User: How can a small helical protein grip a patch of exposed isoleucine, phenylalanine and proline side chains, bordered by glutamates and bare backbone? The target is an MD-2-related lipid-recognition domain-containing protein from Decapoda, possibly just one domain of it, and the binder is a 64-residue minibinder.

Target: MRGFFLVLLCWAAADASTLFQDCGSVGSDVELNVEGCTMPPCQLKRGEVVDVNFKFTSSKDSTGLEIEALANIGGIEFPWVGIDTNGCHYTSCPISAGSHVDWTLPVEILNEYPAISVVVTFKLVDDSGSSQACALLPATII

Starting binder: DMAAELRYAVYEVIDSLSKRYPKSKRMRRLKRRLESELEGNKNYSEEEFRDFLRELRDFVIANQ

Folding the sequences together gives this model.
């Protein structure tokens, strides 16, 4: 019965996380939590603001962190507009190698967005151009 | 059909943006182009549609 208790603790922690596909994170222990979403496709309602949280352990020292959010529509990547790409506004910079980074961005789902299903790519890019966290997330805009 | 569904969704976005930016020649041109396809007056290839999406993306970047 020893492992049963540990499994329950892991399950409770994962209940707050959003399932995603890694796309080449160089940081470790990457967790994503999109407000209101555990199992993709995430339902993103137009006219609302959705908090997107990332947690990761940084693999290197970095003076900054850049946020990229992209949606693939018809083979063309569209930027998720209206977001602040300076991640240092949402976590303390500089970031140290081995440090735990906990970062939250409010993302507005614009009324102008098409009501379609897309895959969203979230990247947190360090000062060397590496993606410390990279997540692919299926979403439906409603 | 997914491709047709996408084209209609993109038309609605163009229509909304044309109202928000009534003096934009790019938006008026994009709107006319999609209307012609939806009305059956022209059949645009997949690559022509992707070029259209690239123009829309560039407009979004420039105006956000």
């Amino acid at each position: 019965m020893r492992g049963f208790f540990l499994v329950l603790l892991c399950w409770a922690a994962a209940d707050a996380s959003t399932l995603f596909q890694d796309c080449g994170s160089v940081g470790s222990d990457v967790e994503l939590n999109v407000e209101g979403c555990t199992m993709p496709p995430c339902q993103l309602k137009r006219g609302e603001v959705v908090d997107v949280n990332f947690k990761f352990t940084s693999s290197k020292d970095s003076t900054g962190l850049e946020i990229e959010a992209l949606a693939n529509i018809g083979g063309i990547e569209f930027p998720w507009v209206g977001i602040d790409t300076n991640g240092c506004h949402y976590t303390s910079c500089p970031i140290s190698a081995g440090s735990h980074v906990d970062w939250t961005l409010p993302v507005e789902i614009l009324n102008e967005y098409p009501a379609i299903s897309v895959v969203v790519t979230f990247k947190l890019v360090d000062d060397s151009g590496s993606s410390q966290a990279c997540a692919l997330l299926p979403a439906t805009i409603i | 059909d997914m491709a047709a569904e996408l084209r209609y969704a993109v038309y609605e976005v163009i229509d909304s943006l044309s109202k928000r930016y009534p003096k934009s020649k790019r938006m008026r041109r994009l709107k006319r182009r999609l209307e012609s396809e939806l009305e059956g007056n022209k059949n645009y290839s997949e690559e022509e549609f992707r070029d259209f999406l690239r123009e829309l993306r560039d407009f979004v970047i420039a105006n956000q």

Expert: It has to cover the greasy surface without leaving polar groups buried and unpaired. Initially, the binder's third helix lies across the target's Ile76, Phe78 and Pro79, while its first helix meets the target's Pro114 and forms a salt bridge with Glu112. All structures and binding effects here are a model's estimates, not measurements. Each design is compared with the current lead, beginning with this one.

User: Summarise the binding consequence of R50M.

Expert: Reduced binding is predicted, so the starting design stays. The binder's Arg50, in the third helix, rests against the target's Ile76. Methionine could plausibly do likewise, yet the model cannot place this variant reliably, so the cause is uncertain.

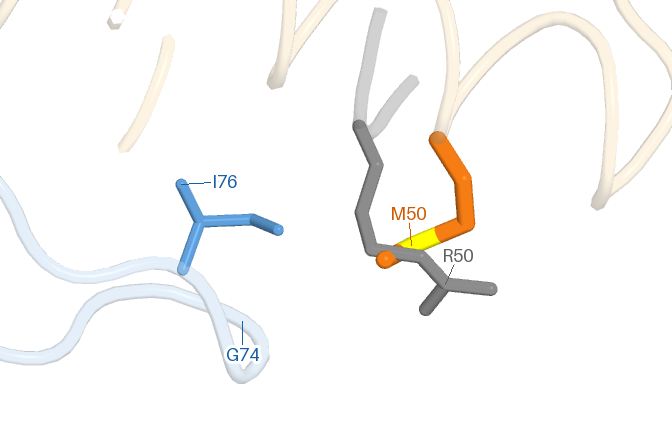
R50M near target Gly74 and Ile76, with the old side chain gray, the new one orange and target residues blue. Here and below, any dashes link polar atoms that lie close in one sampled model; only those that persist from model to model count as bonds in the text.

User: If you tried Y44I, what outcome would you anticipate?

Expert: A large predicted improvement, making this the current lead. Neither residue at this binder loop position keeps steady contact with the target. Elsewhere, the binder's Tyr8 gains a hydrogen bond to the target's Ala115 backbone, Leu6 reaches Gly74 and Glu12 reaches Pro114, although Leu53 leaves Phe78. The loop may influence how the first helix sits.

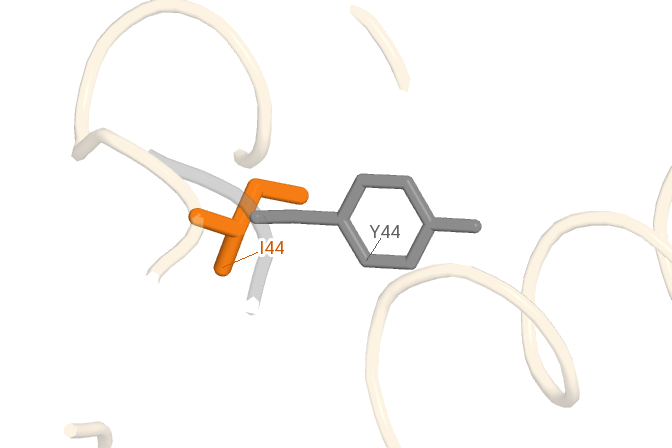
Y44I, with the old binder laid onto the new pose and no target residue close enough to draw.

User: Is binding impaired by V10A?

Expert: Not at all; it is predicted to be enhanced, and the mutation is kept. Position 10, in the first helix, has no steady target contact either way. However, the binder's Val13 now meets the target's Ile73 and Phe78, and Lys19 meets Glu112, while Leu53 loses Gly74. A smaller side chain perhaps lets this helix settle differently.

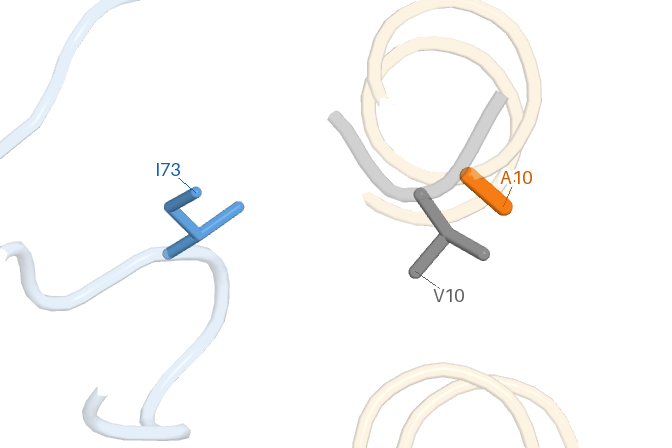
V10A, with target Ile73.

User: What is the consequence of R20Y?

Expert: Weaker predicted binding, so it is set aside. The binder's Arg20, in the first helix, touches the target's Val81 and forms the salt bridge with Glu112. Tyrosine lies against Val81, Leu110 and Glu112 but has no charge. In this design, the added coverage apparently does not repay the lost ion pair.

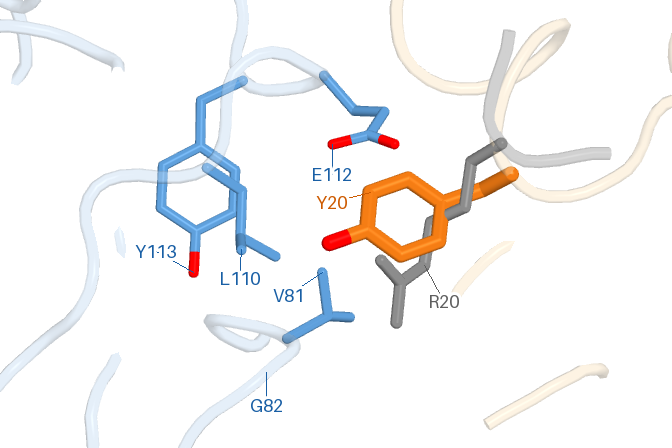
R20Y, with target Val81, Gly82, Leu110, Glu112 and Tyr113.

User: What would you anticipate from E12D with S16Q?

Expert: A steep predicted decline, with no dependable placement on the target. In the current lead's first helix, Glu12 and Ser16 hydrogen-bond to the backbone of the target's Ala115 and Glu112 respectively, and both touch Pro114. Such bonds need precise reach, so shortening one side chain and lengthening the other could spoil them, though their effects are not separated here.

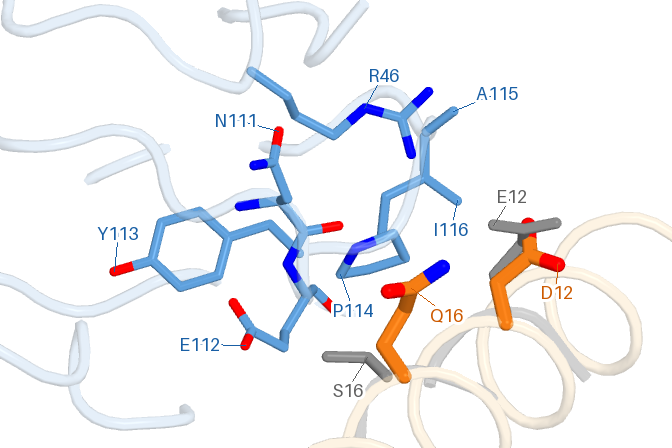
E12D and S16Q, with target Arg46 and the stretch from Asn111 to Ile116.

User: Is binding impaired by E12W, S16H, K19R and R57N together?

Expert: Yes, severely in the prediction, and the binding arrangement becomes uncertain. Bulky rings replace those same backbone partners. The binder's Lys19, against the target's Glu112, also changes, as does Arg57, which spans Ile76, Glu77 and Phe78. No single mutation can be blamed.

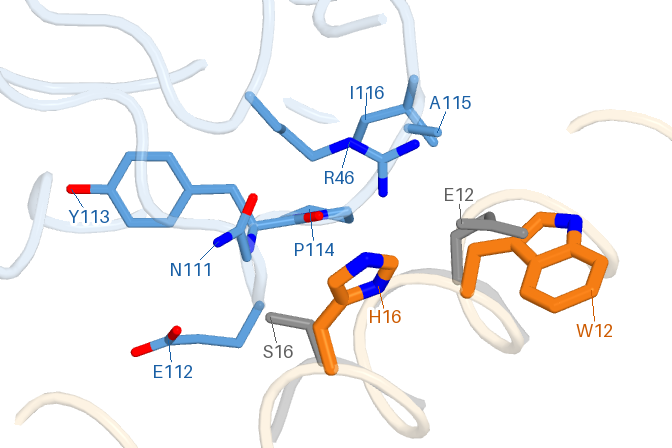
E12W and S16H laid onto the earlier pose, with target Arg46 and Asn111 to Ile116.

User: Summarise the effect of L53Y plus L56Y.

Expert: Greatly reduced predicted binding, without a trustworthy complex. Both binder leucines sit in the third helix and touch the target's Phe78, with Leu53 also covering Ile76. Leucine suits this greasy strand, whereas tyrosines may crowd it or bury unpaired hydroxyls. Either or both could be responsible.

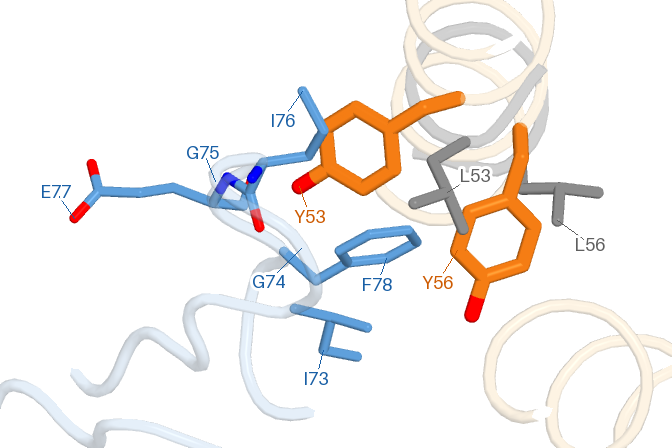
L53Y and L56Y laid onto the earlier pose, with target Ile73 to Phe78.

User: If you tried A9E, what would you expect?

Expert: Essentially no predicted change, so the current lead stands. The binder's Ala9, in the first helix, only grazes the target's Ile73 and Ile116. Glutamate reaches Ile73 properly, presumably through its methylene groups, but the binder's Val60 loses Phe78.

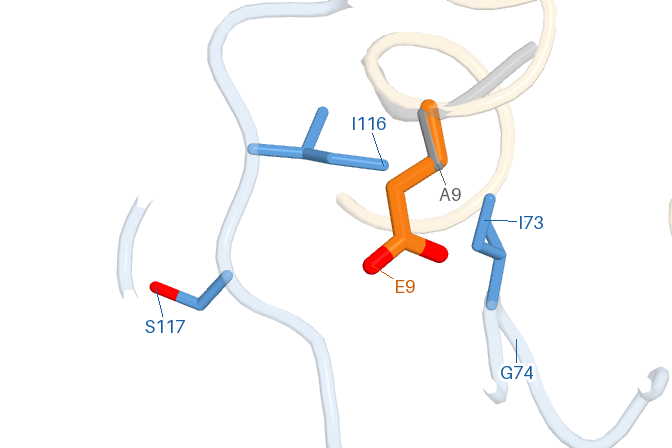
A9E, with target Ile73, Gly74, Ile116 and Ser117.

User: Is binding impaired by A9E combined with R20Y?

Expert: No, it is predicted to be enhanced, and both mutations enter the current lead. The binder's Tyr20 again trades the salt bridge for coverage of the target's Val81, Leu110 and Glu112, but now also hydrogen-bonds to the Gly82 backbone. Glu9 merely brushes the target's Ile116. The binder's Arg50 and Leu53 gain Ile76 and Ile73 respectively, while Leu6, Tyr8 and Val60 shed contacts. Neither mutation helps alone, so the benefit seems to lie in a jointly adjusted fit.

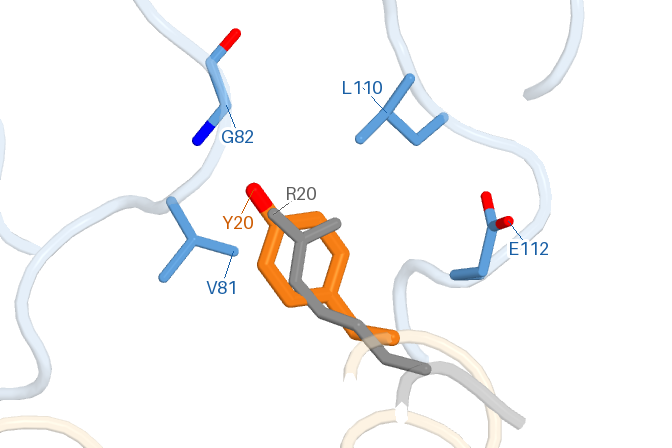
R20Y, with target Val81, Gly82, Leu110 and Glu112.

User: What is the binding consequence of S36A?

Expert: Unaltered predicted binding, and it is not adopted. Alanine generally favors helices, but this position in the binder's second helix has no steady target contact with either residue.

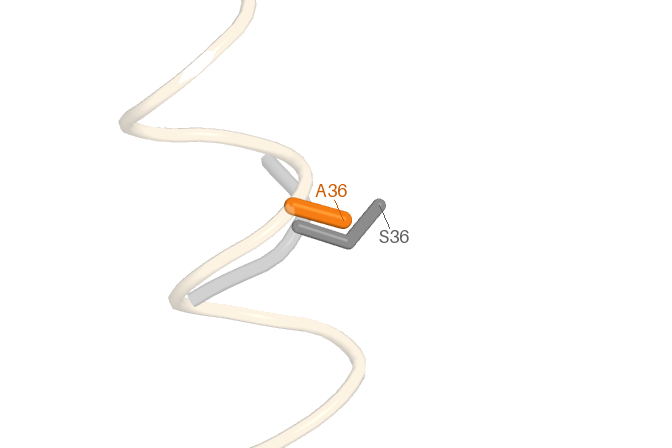
S36A, with no target residue close enough to draw.

User: What would you anticipate from E35V and E37A?

Expert: Essentially no predicted change. Both remove negative charge from the binder's second helix, away from the interface. The binder's Glu9 picks up the target's Ile73 and Arg57 picks up Glu77, but the current lead is not displaced.

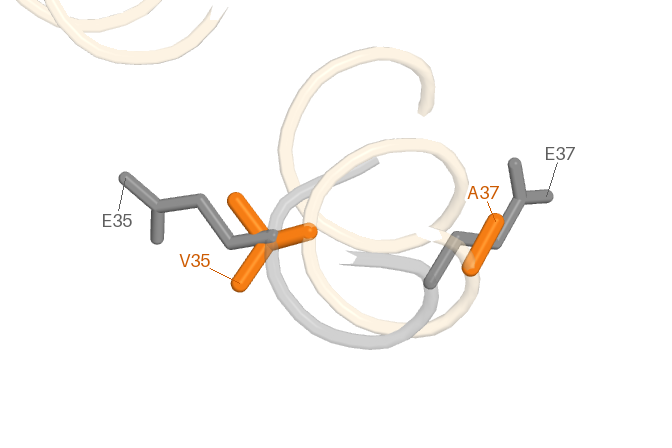
E35V and E37A, with no target residue close enough to draw.

User: Is binding impaired by F49H?

Expert: No, it is predicted to be preserved, though without a gain worth keeping. The binder's Phe49, in the third helix, only skims the target's Gly74, as does histidine, while Glu9 gains Ile73. So marginal a contact seems to tolerate a more polar ring.

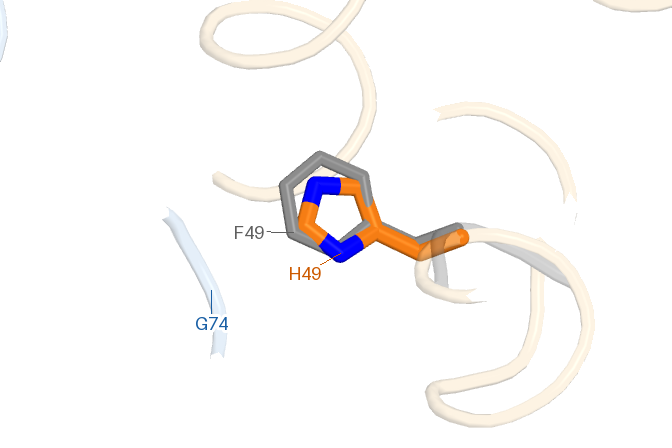
F49H, with target Gly74.

User: Summarise the consequence of Y8I with L53I.

Expert: Sharply reduced predicted binding, and the model no longer settles on a placement. Isoleucine cannot make the hydrogen bond from the binder's Tyr8 to the target's Ala115 backbone. The binder's Leu53 nestles among the target's Ile73, Ile76 and Phe78, where a side chain that branches nearer the backbone may fit poorly. Either explanation is possible.

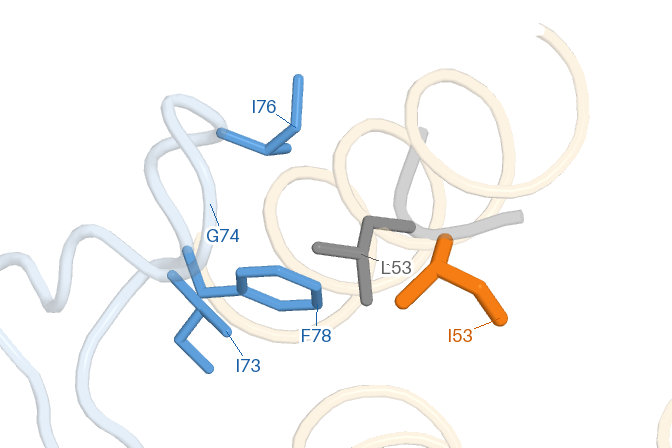
L53I laid onto the earlier pose, with target Ile73, Gly74, Ile76 and Phe78.

User: If you tried G40A, what would you expect?

Expert: Much the same predicted binding, leaving the current lead in place. Alanine might stiffen the binder's second helix, but neither it nor glycine steadily engages the target.

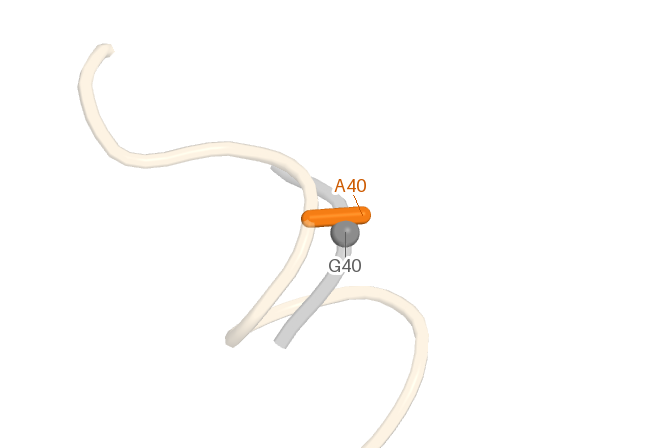
G40A, with no target residue close enough to draw.

User: Is binding impaired by K19A and Q64I?

Expert: No, it is preserved in the prediction, and the pair is not carried forward. The binder's Ala19 still touches the target's Glu112, and its terminal Ile64 touches Pro79 as glutamine does. These edge positions appear undemanding, even about the lysine's charge.

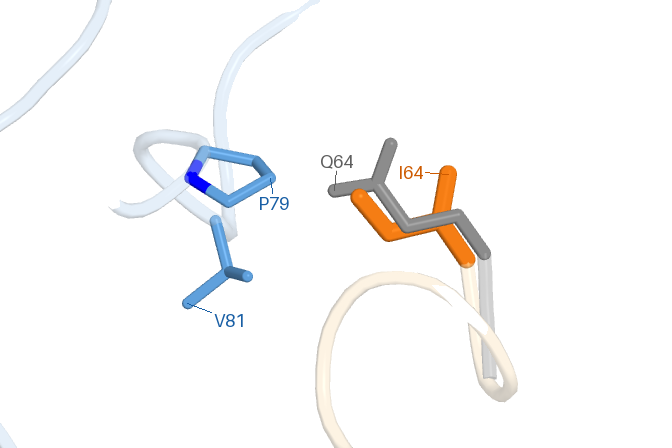
Q64I, with target Pro79 and Val81.

User: What is the consequence of F52M?

Expert: Much weaker predicted binding, with no reliable complex. The binder's Phe52, in the third helix, has no steady target contact, so the interface does not explain this. Its ring may support the helical bundle in this particular sequence.

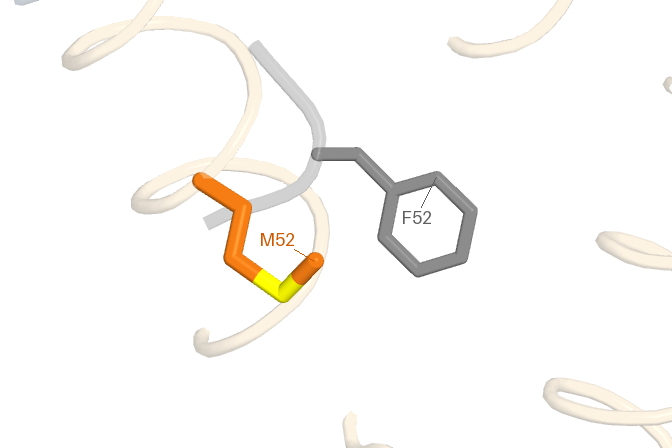
F52M laid onto the earlier pose, with no target residue close enough to draw.

User: What would you anticipate from S16Q alone?

Expert: A large predicted decline. The binder's Gln16 touches the target's Glu112, Tyr113 and Pro114, but lacks serine's hydrogen bond to the Glu112 backbone. The binder's Tyr8 also loses its bond to Ala115, Glu12 leaves Ile116 and Val13 leaves Phe78. The longer side chain probably pushes the first helix out of position, which could also account for the result with E12D.

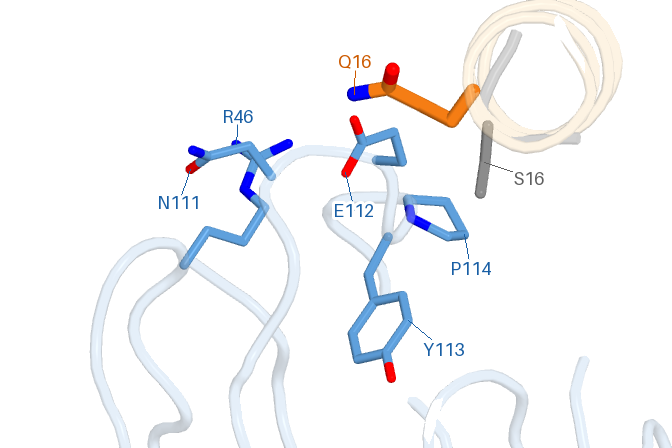
S16Q, with target Arg46 and Asn111 to Pro114.

User: Is binding impaired by R57W?

Expert: Yes, heavily according to the prediction, and the variant's placement is unresolved. The binder's Arg57 lies along the target's Ile76 and Phe78. Its flexible stem can cover greasy groups while its charge stays in water, which a rigid indole may be unable to imitate.

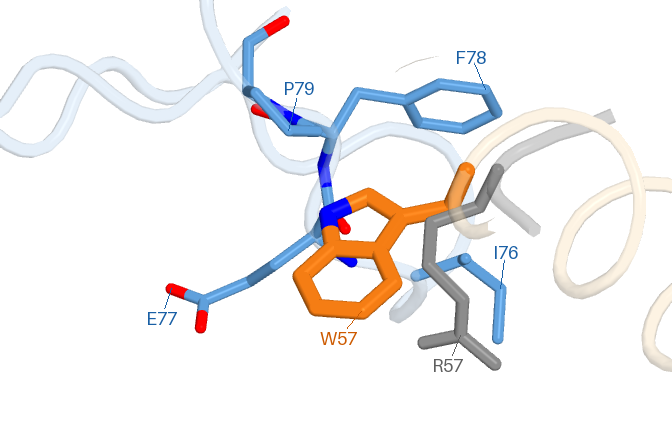
R57W laid onto the earlier pose, with target Ile76, Glu77, Phe78 and Pro79.

User: Summarise the consequence of A10V, E35V, E37K and F52M together.

Expert: Enhanced predicted binding, giving a new current lead. None of these positions steadily contacts the target. Elsewhere, the binder's Leu6, Tyr8 and Glu9 gain the target's Gly74, Ile116 and Ile73 respectively, while Arg50 loses Ile76. F52M is damaging alone, and A10V reverses an earlier gain, so context matters. The larger valine might compensate for the slimmer methionine inside the bundle, but no mutation can be credited individually.

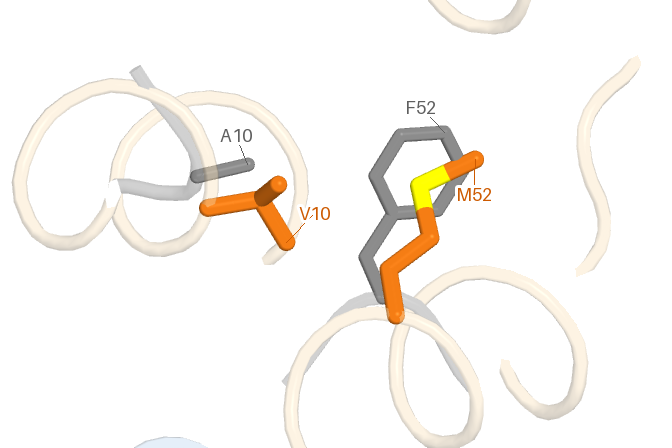
A10V and F52M, with no target residue close enough to draw.

User: Which design is best overall?

Expert: That last one, predicted to bind far better than the start, with a confidently modelled interface. It carries A9E, R20Y, E35V, E37K, Y44I and F52M, with position 10 back to valine.

Final binder: DMAAELRYEVYEVIDSLSKYYPKSKRMRRLKRRLVSKLEGNKNISEEEFRDMLRELRDFVIANQ

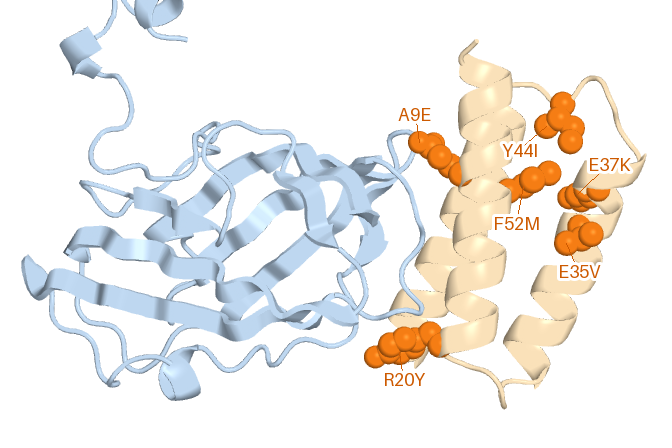
The whole final complex, with the target pale blue, the binder pale orange and side chains that differ from the start as orange spheres.

User: What does this target want from a binder?

Expert: The predictions favor aliphatic cover for the target's Ile73, Ile76, Phe78 and Pro79, supplied by the binder's Val13, Leu53, Leu56, Val60 and Ile61, with the flexible stems of Arg54 and Arg57 alongside. The binder's Arg50 is also favored, and finishes hydrogen-bonded to the target's Gly74 backbone.

Along the target's Glu112 to Ile116 loop, they favor polar groups that reach the backbone exactly: the binder's Tyr8 and Glu12 for Ala115, and a small Ser16 for Glu112. The binder's Tyr20 suits the target's Val81 and Leu110 patch, but helps only when accompanied by Glu9.

They disfavor a longer side chain at binder position 16, tryptophan at 57 and paired tyrosines at 53 and 56. Positions 19, 49 and 64 and the tested second-helix positions look tolerant. Positions 10, 44 and 52 matter without steady target contact, so the predictions favor choosing them in the context of the whole bundle.